The target is a PPOX class F420-dependent enzyme from Actinomycetota.

Target sequence: MTLNPEVRRAFDSTALAHLATVLPDGSPHSIPLWVGTRGDHIVFLTGPQSRKARNLRRDPRVALSVAPADNPYQPVIVRGRVVEWIEGDAAWEIIDEISTKYIGQPYSREQDRVVLVVEAEHQTVGLT

Starting nanobody, numbered sequentially along its chain: QVQLQESGGGLVQAGGSLRLSCTTSGFEFRRHVASWFRQAPGEEREFVGAIGFAGISTDYADSVKGRFTISRDNAKNTFYLQMNSLKTEDTAVYYCAAKRNIWTLRASEAKYDYWGQGTQVTVSS

In silico complex, binder last:
């Protein structure tokens, strides 16, 4: 699914995204995180054994929201699924781009990180 | 009916190039990792390379890195192997394959759900 321009702008901004995943008992889990885009996909980094990574290995469904700093009353909302898990040099290229966007420098290699790729299935702009 | 059909094989001189295509039907290709394998006479089938669903990540066998490139076109249910700087040791039957498990890009052949029939690539000196 092609990303709506307002959705792309929000996920390319420095606002945090809020990721929802499903816990083993079916209850929701939510966490703020850094995000970016690659083509028409949303990407984020995580530890490979993190709660969100374990949740997504079992159930790939996600929801993501961003409230842009310059337009906080027009949040963007995406529902979709993880479609790709990236490791190694390809992941670190994306991780460094995301890190540079948020904090102006490459990401620390002290801990292992992977990239998860989200395909949007539904996109909403605004609170209605 | 699931189908994977390779095309583009043939005879080529060492140092030359070939482009293989794999056209797929009967399954959700866009939700599969796409891979190429090859088998020389008397040898086991070996991994050549793989590309993820979104086409963002790739992995290659060391013997082909820098010479071979995988790409995919999910709208056409097709993926490709561009082979450059071909060597005689690249002579083999090339197979396309697909697997649904996204959590590894490279996997043993037993992990693949669907396979093509194979296309012969012969590199002459």
């Amino acid at each position: 699914m092609t990303l709506n321009p307002e959705v792309r702008r929000a996920f390319d901004s420095t606002a945090l995204a809020h990721l929802a995943t499903v816990l083993p008992d079916g209850s929701p889990h939510s966490i703020p995180l850094w995000v970016g885009t690659r083509g028409d996909h949303i990407v984020f980094l995580t530890g490979p054994q993190s709660r969100k990574a374990r949740n997504l290995r079992r159930d790939p469904r996600v929801a993501l929201s961003v409230a842009p700093a310059d337009n906080p009353y027009q949040p963007v909302i995406v529902r979709g699924r993880v479609v790709e898990w990236i490791e190694g040099d390809a992941a670190w290229e994306i991780i460094d781009e995301i890190s540079t966007k948020y904090i102006g420098q490459p990401y620390s290699r002290e801990q292992d990180r992977v990239v998860l790729v989200v395909e949007a299935e539904h996109q909403t702009v605004g609170l209605t | 009916q699931v189908q994977l059909q390779e095309s583009g094989g043939g005879l080529v001189q060492a140092g030359g190039s070939l482009r293989l295509s794999c056209t797929t039907s009967g399954f959700e290709f866009r939700r599969h990792v796409a891979s190429w394998f090859r088998q020389a006479p008397g040898e086991e089938r070996e991994f050549v390379g793989a590309i993820g669903f979104a086409g963002i990540s790739t992995d290659y066998a060391d013997s082909v890195k820098g010479r071979f490139t995988i790409s995919r076109d999910n709208a056409k249910n097709t993926f490709y192997l561009q082979m450059n700087s071909l060597k005689t040791e690249d002579t083999a039957v090339y197979y396309c394959a697909a697997k649904r498990n996204i959590w590894t890009l490279r996997a043993s052949e037993a992990k693949y759900d669907y396979w093509g029939q194979g296309t012969q690539v012969t590199v002459s000196s």

Every structure and binding effect described here is predicted by computation, not measured.

What happens when the binder takes Phe53→Arg in CDR2 and Trp103→Pro in CDR3?

Prediction: The candidate underperforms the starting design in silico. Originally, Phe53 rests on target Val83, and Trp103 lies against target Leu56, Arg57, Val82 and Trp85. The edited binder cannot be placed reliably, so its contacts are unknown. Removing both aromatic rings may cost too much packing.

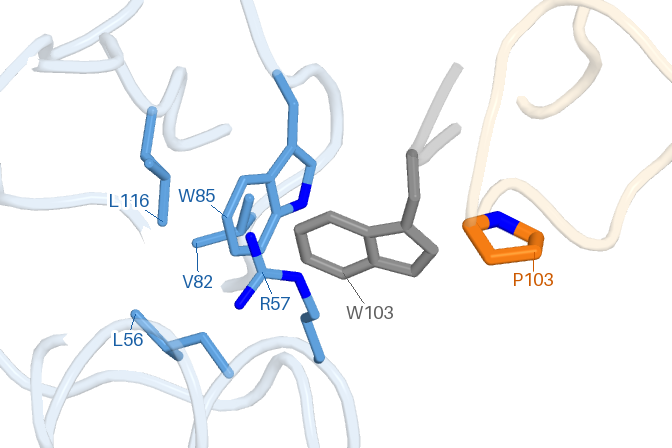
Trp103→Pro near target Leu56, Arg57, Val82 and Trp85, with the old side chain gray, the new one orange and target residues blue. Throughout, dashed lines are the polar contacts of just the one model drawn; only those that persist from model to model count as bonds in the text.

What does Ile56→Leu do in the binder's CDR2?

Prediction: It is predicted to strengthen binding and is carried forward. Leucine keeps isoleucine's contacts with target Ile86 and Val117, reaches target Arg38, and adds a backbone hydrogen bond to target Glu84. The two side chains are the same size, so branching farther from the backbone probably fits better here.

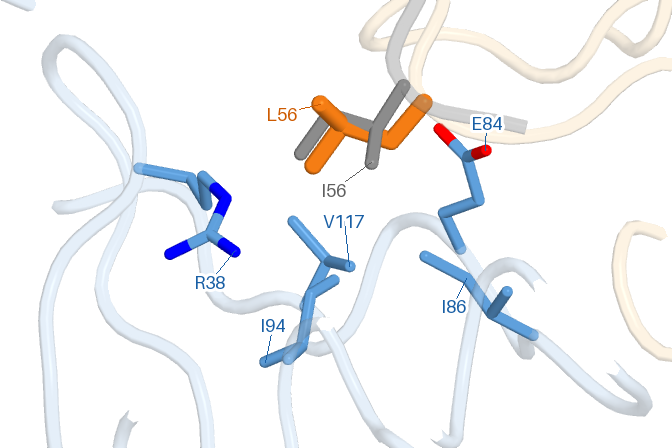
Ile56→Leu beside target Arg38, Glu84, Ile86 and Val117.

How does the binder fare with Phe53→Ser and Trp103→Asp?

Prediction: The calculation favors the pair, making this the best design so far. Ser53 trades packing against target His41, Val83 and Glu119 for a hydrogen bond to the Val83 backbone. Asp103 gives up most of tryptophan's reach but forms a salt bridge with target Arg57. Nearby, binder Asn101 and Thr104 gain contacts while Ile102 loses its packing. Neither edit can be credited alone.

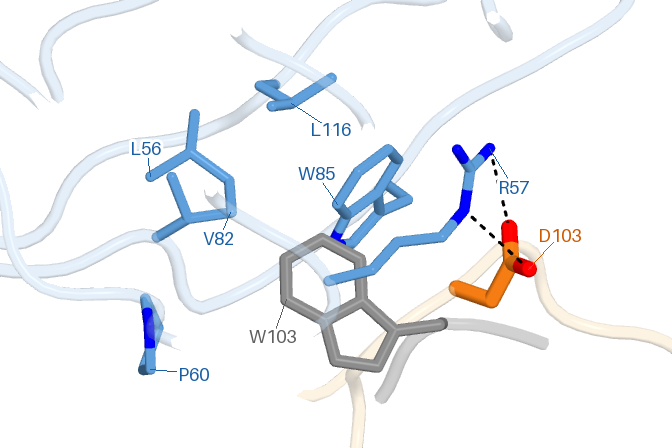
Trp103→Asp near target Leu56, Arg57, Val82 and Trp85.

What if the binder then takes Ser53→Tyr?

Prediction: The edit is computed to be unfavorable. Tyrosine lies against target Val83 and hydrogen-bonds to target Glu119, but the Val83 backbone loses its bonds to binder Ser53 and Asn101. A small residue may let the loops approach this strand more closely.

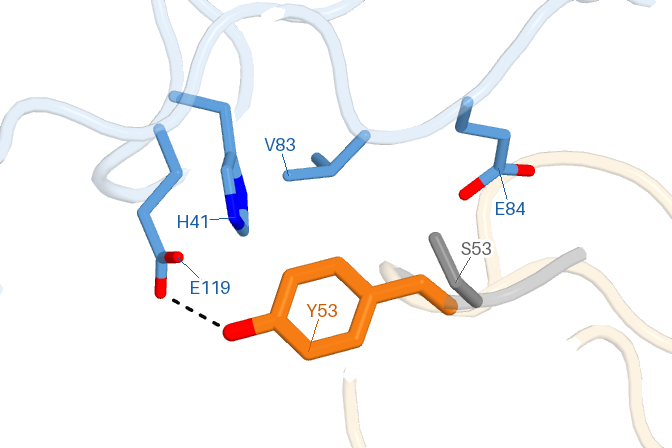
Ser53→Tyr among target His41, Val83, Glu84 and Glu119.

What is the effect of Gly55→Tyr?

Prediction: It is predicted to weaken binding greatly. The backbone hydrogen bond to target Glu84 survives, but the ring adds no contact, and binder Asp103 and Thr104 lose their packing against target Arg57 and Trp85, respectively. Glycine may permit a loop shape that tyrosine strains.

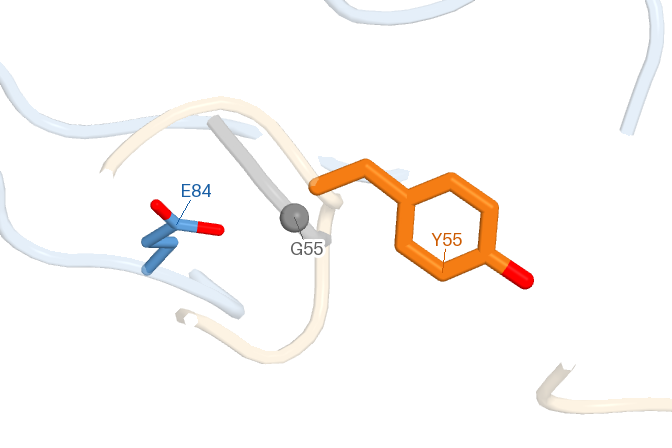
Gly55→Tyr next to target Glu84.

How do Gly52→Ala and Leu56→Ile work together?

Prediction: They are strongly disfavored by the calculation. Binder Gly52 only grazes target Glu84, while binder Leu56 meets target Arg38, Ile86 and Val117. No dependable arrangement emerges after the edits. Isoleucine has already fared worse at 56, and a methyl group at 52 might also crowd the loop.

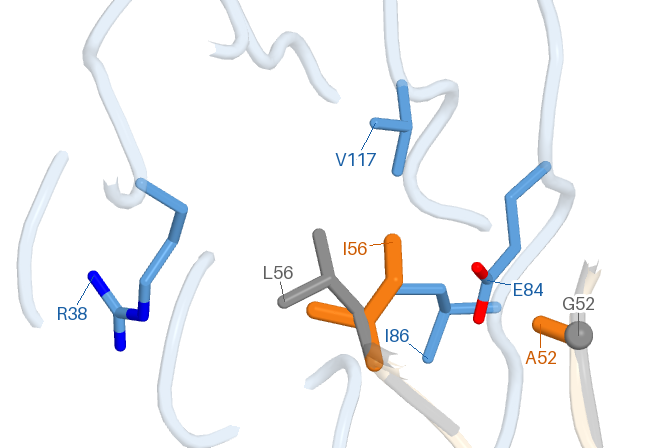
Leu56→Ile and Gly52→Ala, overlaid on the earlier design's pose, near target Arg38, Glu84, Ile86 and Val117.

What comes of Arg31→Gln in CDR1 with Ser57→Tyr in CDR2?

Prediction: This candidate underperforms by a wide margin in silico. Beforehand, binder Arg31 forms salt bridges with target Glu119 and Glu121, and binder Ser57 hydrogen-bonds to target Glu84 through both backbone and side chain. The new complex is too uncertain to read, though losing the charge and the short hydroxyl side chain could each matter.

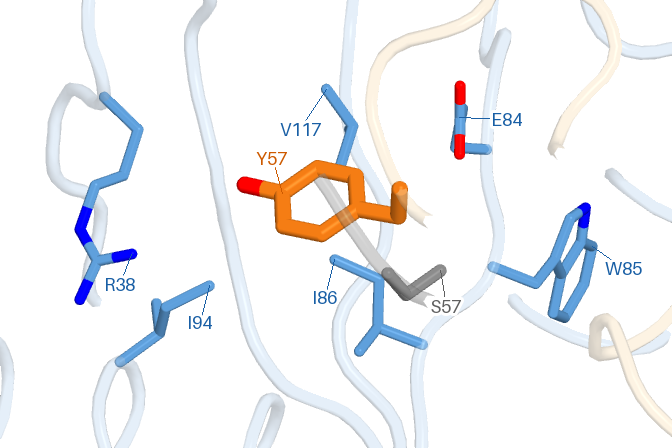
Ser57→Tyr near target Glu84, Trp85 and Ile86.

What does Asp103→Tyr change?

Prediction: The edit is computed to be favorable and joins the best design so far. The salt bridge to target Arg57 goes, but the ring lies against target Arg57 and Trp85 and hydrogen-bonds to the backbone of target Leu56. Binder Ile102 gains packing as Asn101 and Thor104 lose contacts. Broad aromatic contact seems to suit this patch better than a charge pair.

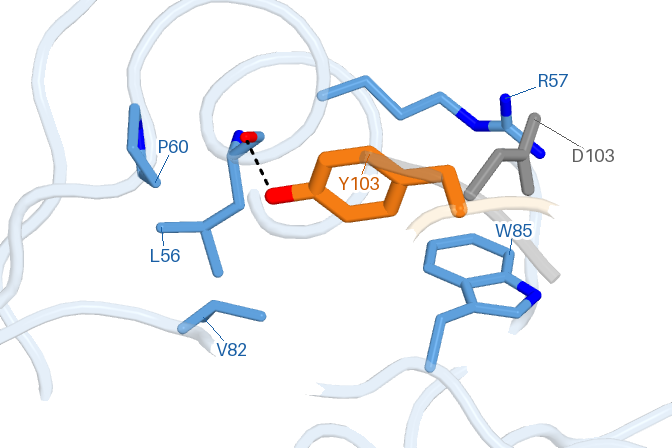
Asp103→Tyr beside target Leu56, Arg57 and Trp85.

What about Arg31→Gln with Ile102→His?

Prediction: Binding is predicted to weaken sharply. Gln31 loses the salt bridges to target Glu119 and Glu121 and hardly reaches the surface. Where Ile102 touches target Val83 and Glu84, His102 meets Val82 and Val83 and hydrogen-bonds to the Val82 backbone. Binder Arg100 also comes near the like-charged target Arg81. Poorer charge pairing may outweigh the new bond, though the edits are not separated.

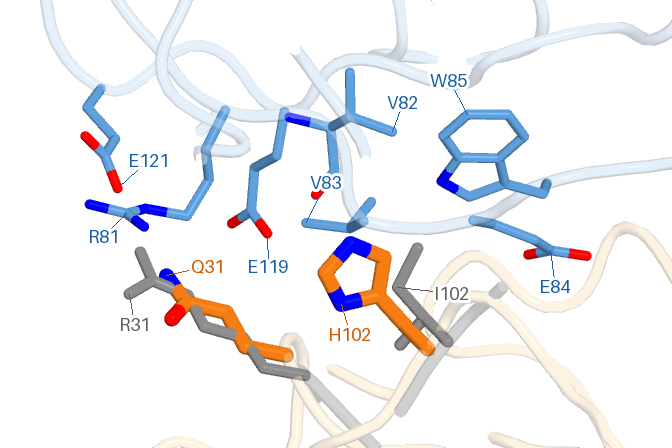
Ile102→His and Arg31→Gln with target Arg81, Val82, Val83, Glu119 and Glu121.

Where do Gly55→Arg and Leu56→Tyr lead?

Prediction: The calculation disfavors them. Arg55 merely keeps the backbone bond to target Glu84. Tyr56 spreads more widely than leucine, hydrogen-bonding to target His41 and the backbone of target Arg38. However, binder Ala54 loses contact with His41, and binder Ser57 with target Ile86, so the ring may gain at its neighbors' expense.

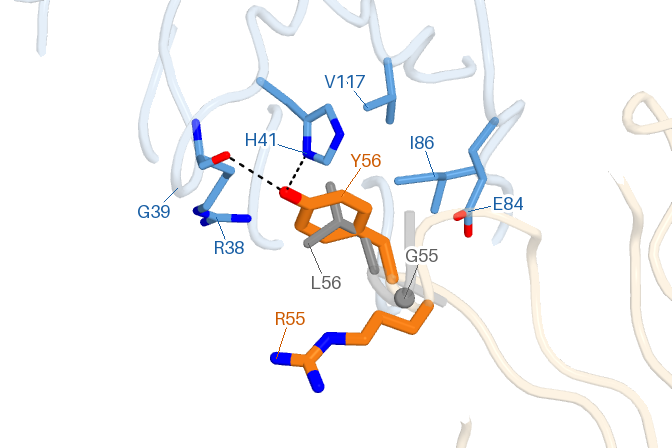
Leu56→Tyr and Gly55→Arg near target Arg38, His41, Glu84 and Ile86.

How does the binder respond to Ala54→Arg?

Prediction: The edit is computed to be highly unfavorable. Alanine sits against target His41 and Glu84, whereas arginine extends to a salt bridge with target Glu119. Meanwhile binder Arg31 loses its bridges to target Glu119 and Glu121, and binder Leu56 leaves target Arg38. The new charge appears to compete for a partner already in use.

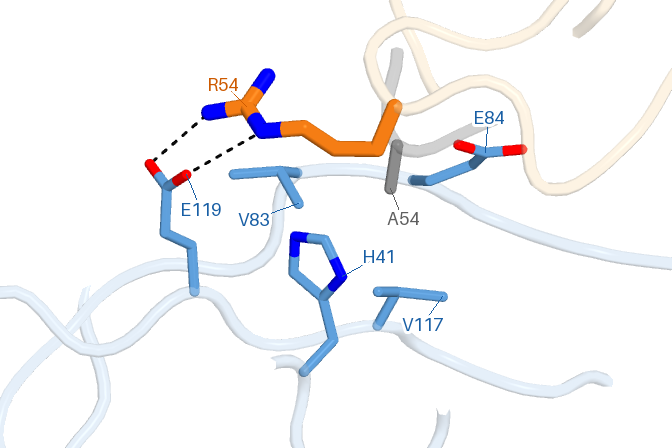
Ala54→Arg among target His41, Val83, Glu84 and Glu119.

What results from Arg31→His with Tyr103→Trp?

Prediction: The candidate outperforms the best design so far in silico, and both edits stay. His31 replaces arginine's salt bridges with a hydrogen bond to target Glu119 and removes a positive charge from beside target Arg81. Trp103 gives up tyrosine's hydrogen bond but covers target Leu56 and Val82 as well as Arg57 and Trp85. Less repulsion, wider nonpolar contact or both could be responsible.

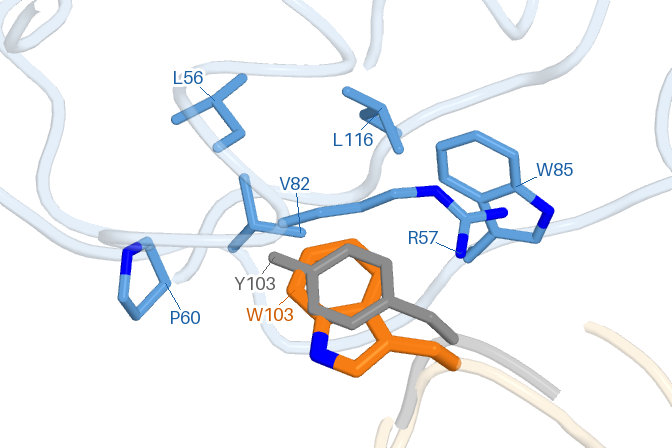
Tyr103→Trp beside target Leu56, Arg57, Val82 and Trp85.

What if CDR2 takes Leu56→Val and Ser57→Met?

Prediction: The pair is predicted to weaken binding considerably. The shorter valine still touches target Ile86 but no longer reaches target Arg38 or Val117. Methionine keeps the backbone bond to target Glu84 but lacks the hydroxyl for serine's side-chain bond. Binder Ala54 also loses target His41, suggesting a looser fit along the loop.

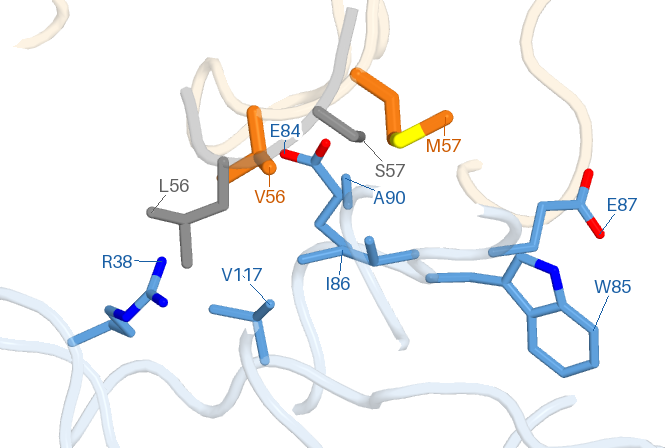
Leu56→Val and Ser57→Met near target Arg38, Glu84, Ile86 and Val117.

How do Arg30→Glu and Leu56→Tyr fare?

Prediction: They underperform in silico. Reversing the charge at binder position 30 removes its salt bridge with target Glu119 and leaves no lasting contact. Tyr56 again bonds to target Arg38 and His41, while binder Ala54 and Ser57 again lose packing. Either edit could carry the cost.

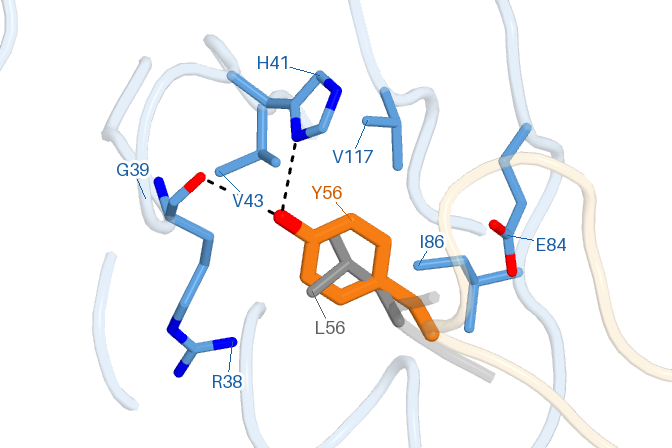
Leu56→Tyr among target Arg38, His41, Glu84, Ile86 and Val117.

What follows from Gly52→Arg with Trp103→Gln?

Prediction: The calculation heavily disfavors this candidate. Its position on the target is unresolved, so any explanation is tentative. Arginine may not fit where glycine skims target Glu84, and glutamine lacks the broad ring that covers target Leu56, Arg57, Val82 and Trp85.

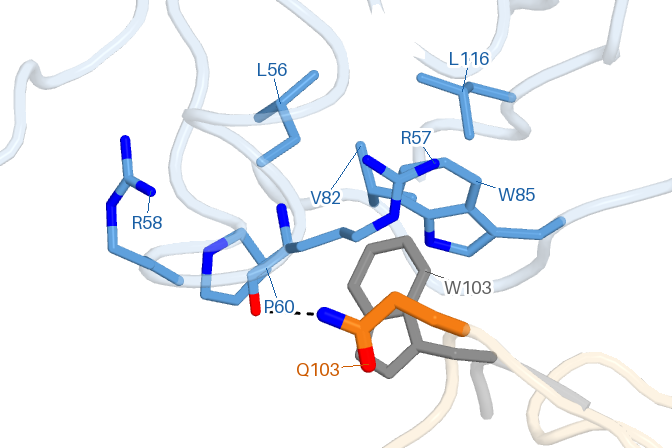
Trp103→Gln near target Leu56, Arg57, Val82 and Trp85.

What does Trp103→Glu do on its own?

Prediction: It is predicted to weaken binding. Glutamate forms a salt bridge with target Arg57 and still touches target Trp85, but loses target Leu56 and Val82. This single edit suggests that covering those nonpolar residues is worth more than pairing with the arginine.

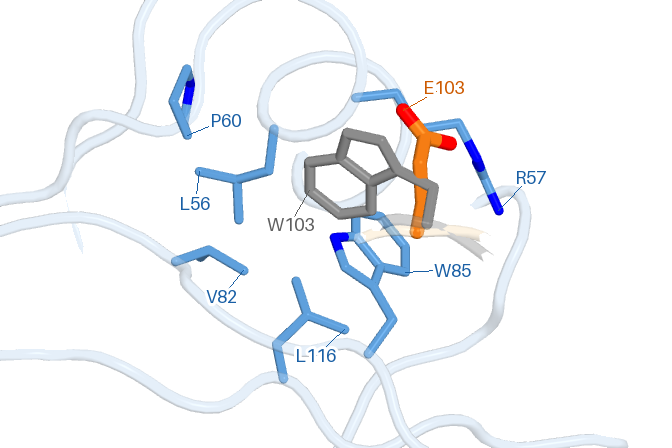
Trp103→Glu beside target Leu56, Arg57, Val82 and Trp85.

And Ser53→Arg together with Trp103→Leu?

Prediction: The combination is computed to be very unfavorable. Arg53 exchanges serine's bond to the backbone of target Val83 for a salt bridge with target Glu119, which loses its hydrogen bond to binder His31. Leu103 retains target Arg57 and Trp85 but misses target Leu56 and Val82. Competition for Glu119 and reduced packing may both contribute.

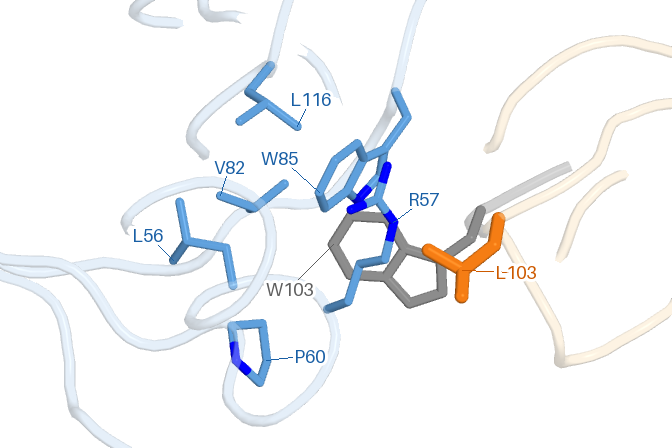
Trp103→Leu with target Leu56, Arg57, Val82 and Trp85.

What happens with Ala54→Thr?

Prediction: Computed binding is essentially unchanged, and alanine stays. Threonine keeps the contact with target His41 and the backbone bond to target Glu84, adding a side-chain bond to the latter. Binder Gly55 and Leu56 lose their own backbone bonds to Glu84, so gain and loss may cancel.

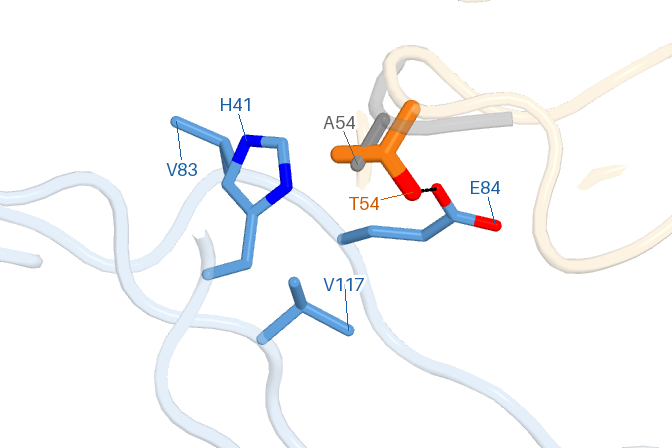
Ala54→Thr near target His41, Val83, Glu84 and Val117.

Which design is best overall?

Prediction: The candidate carrying Arg31→His, Phe53→Ser and Ile56→Leu, with tryptophan back at 103, far outperforms the start in silico, and its interface is modelled with confidence.

Final sequence: QVQLQESGGGLVQAGGSLRLSCTTSGFEFRHHVASWFRQAPGEEREFVGAIGSAGLSTDYADSVKGRFTISRDNAKNTFYLQMNSLKTEDTAVYYCAAKRNIWTLRASEAKYDYWGQGTQVTVSS

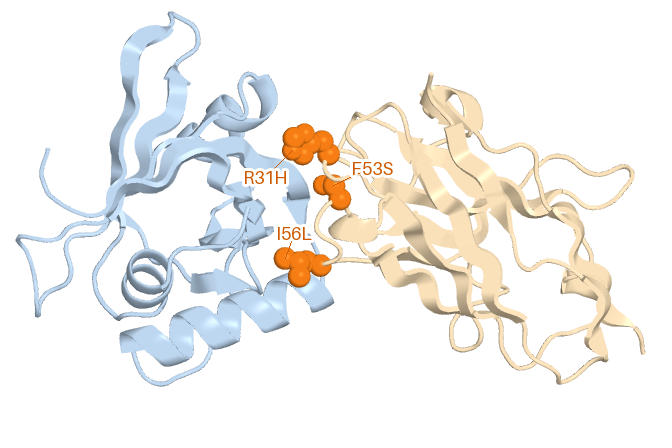
The whole final complex, with the target pale blue, the binder pale orange and side chains that differ from the start as orange spheres.

What does this target want from a binder?

The predictions favor a compact CDR2 whose backbone, from 54 through 57, hydrogen-bonds to target Glu84. Within that loop they prefer serine at 53 for the target's Val83 backbone, alanine or threonine at 54, glycine at 55 and possibly 52, leucine at 56 against target Arg38, Ile86 and Val117, and serine at 57 for a further bond to Glu84.

In CDR3 they favor a large aromatic residue at 103, spanning target Leu56, Arg57, Val82 and Trp85, with binder Ile102 resting on target Val83. In CDR1, binder Arg30 and His31 share target Glu119, although their edits are only seen paired with others.

The calculations argue against bulky residues at binder positions 53 to 55, extra arginines competing for target Glu119, and trading the ring at 103 for a salt bridge. Here, a new contact has to be weighed against the ones it displaces.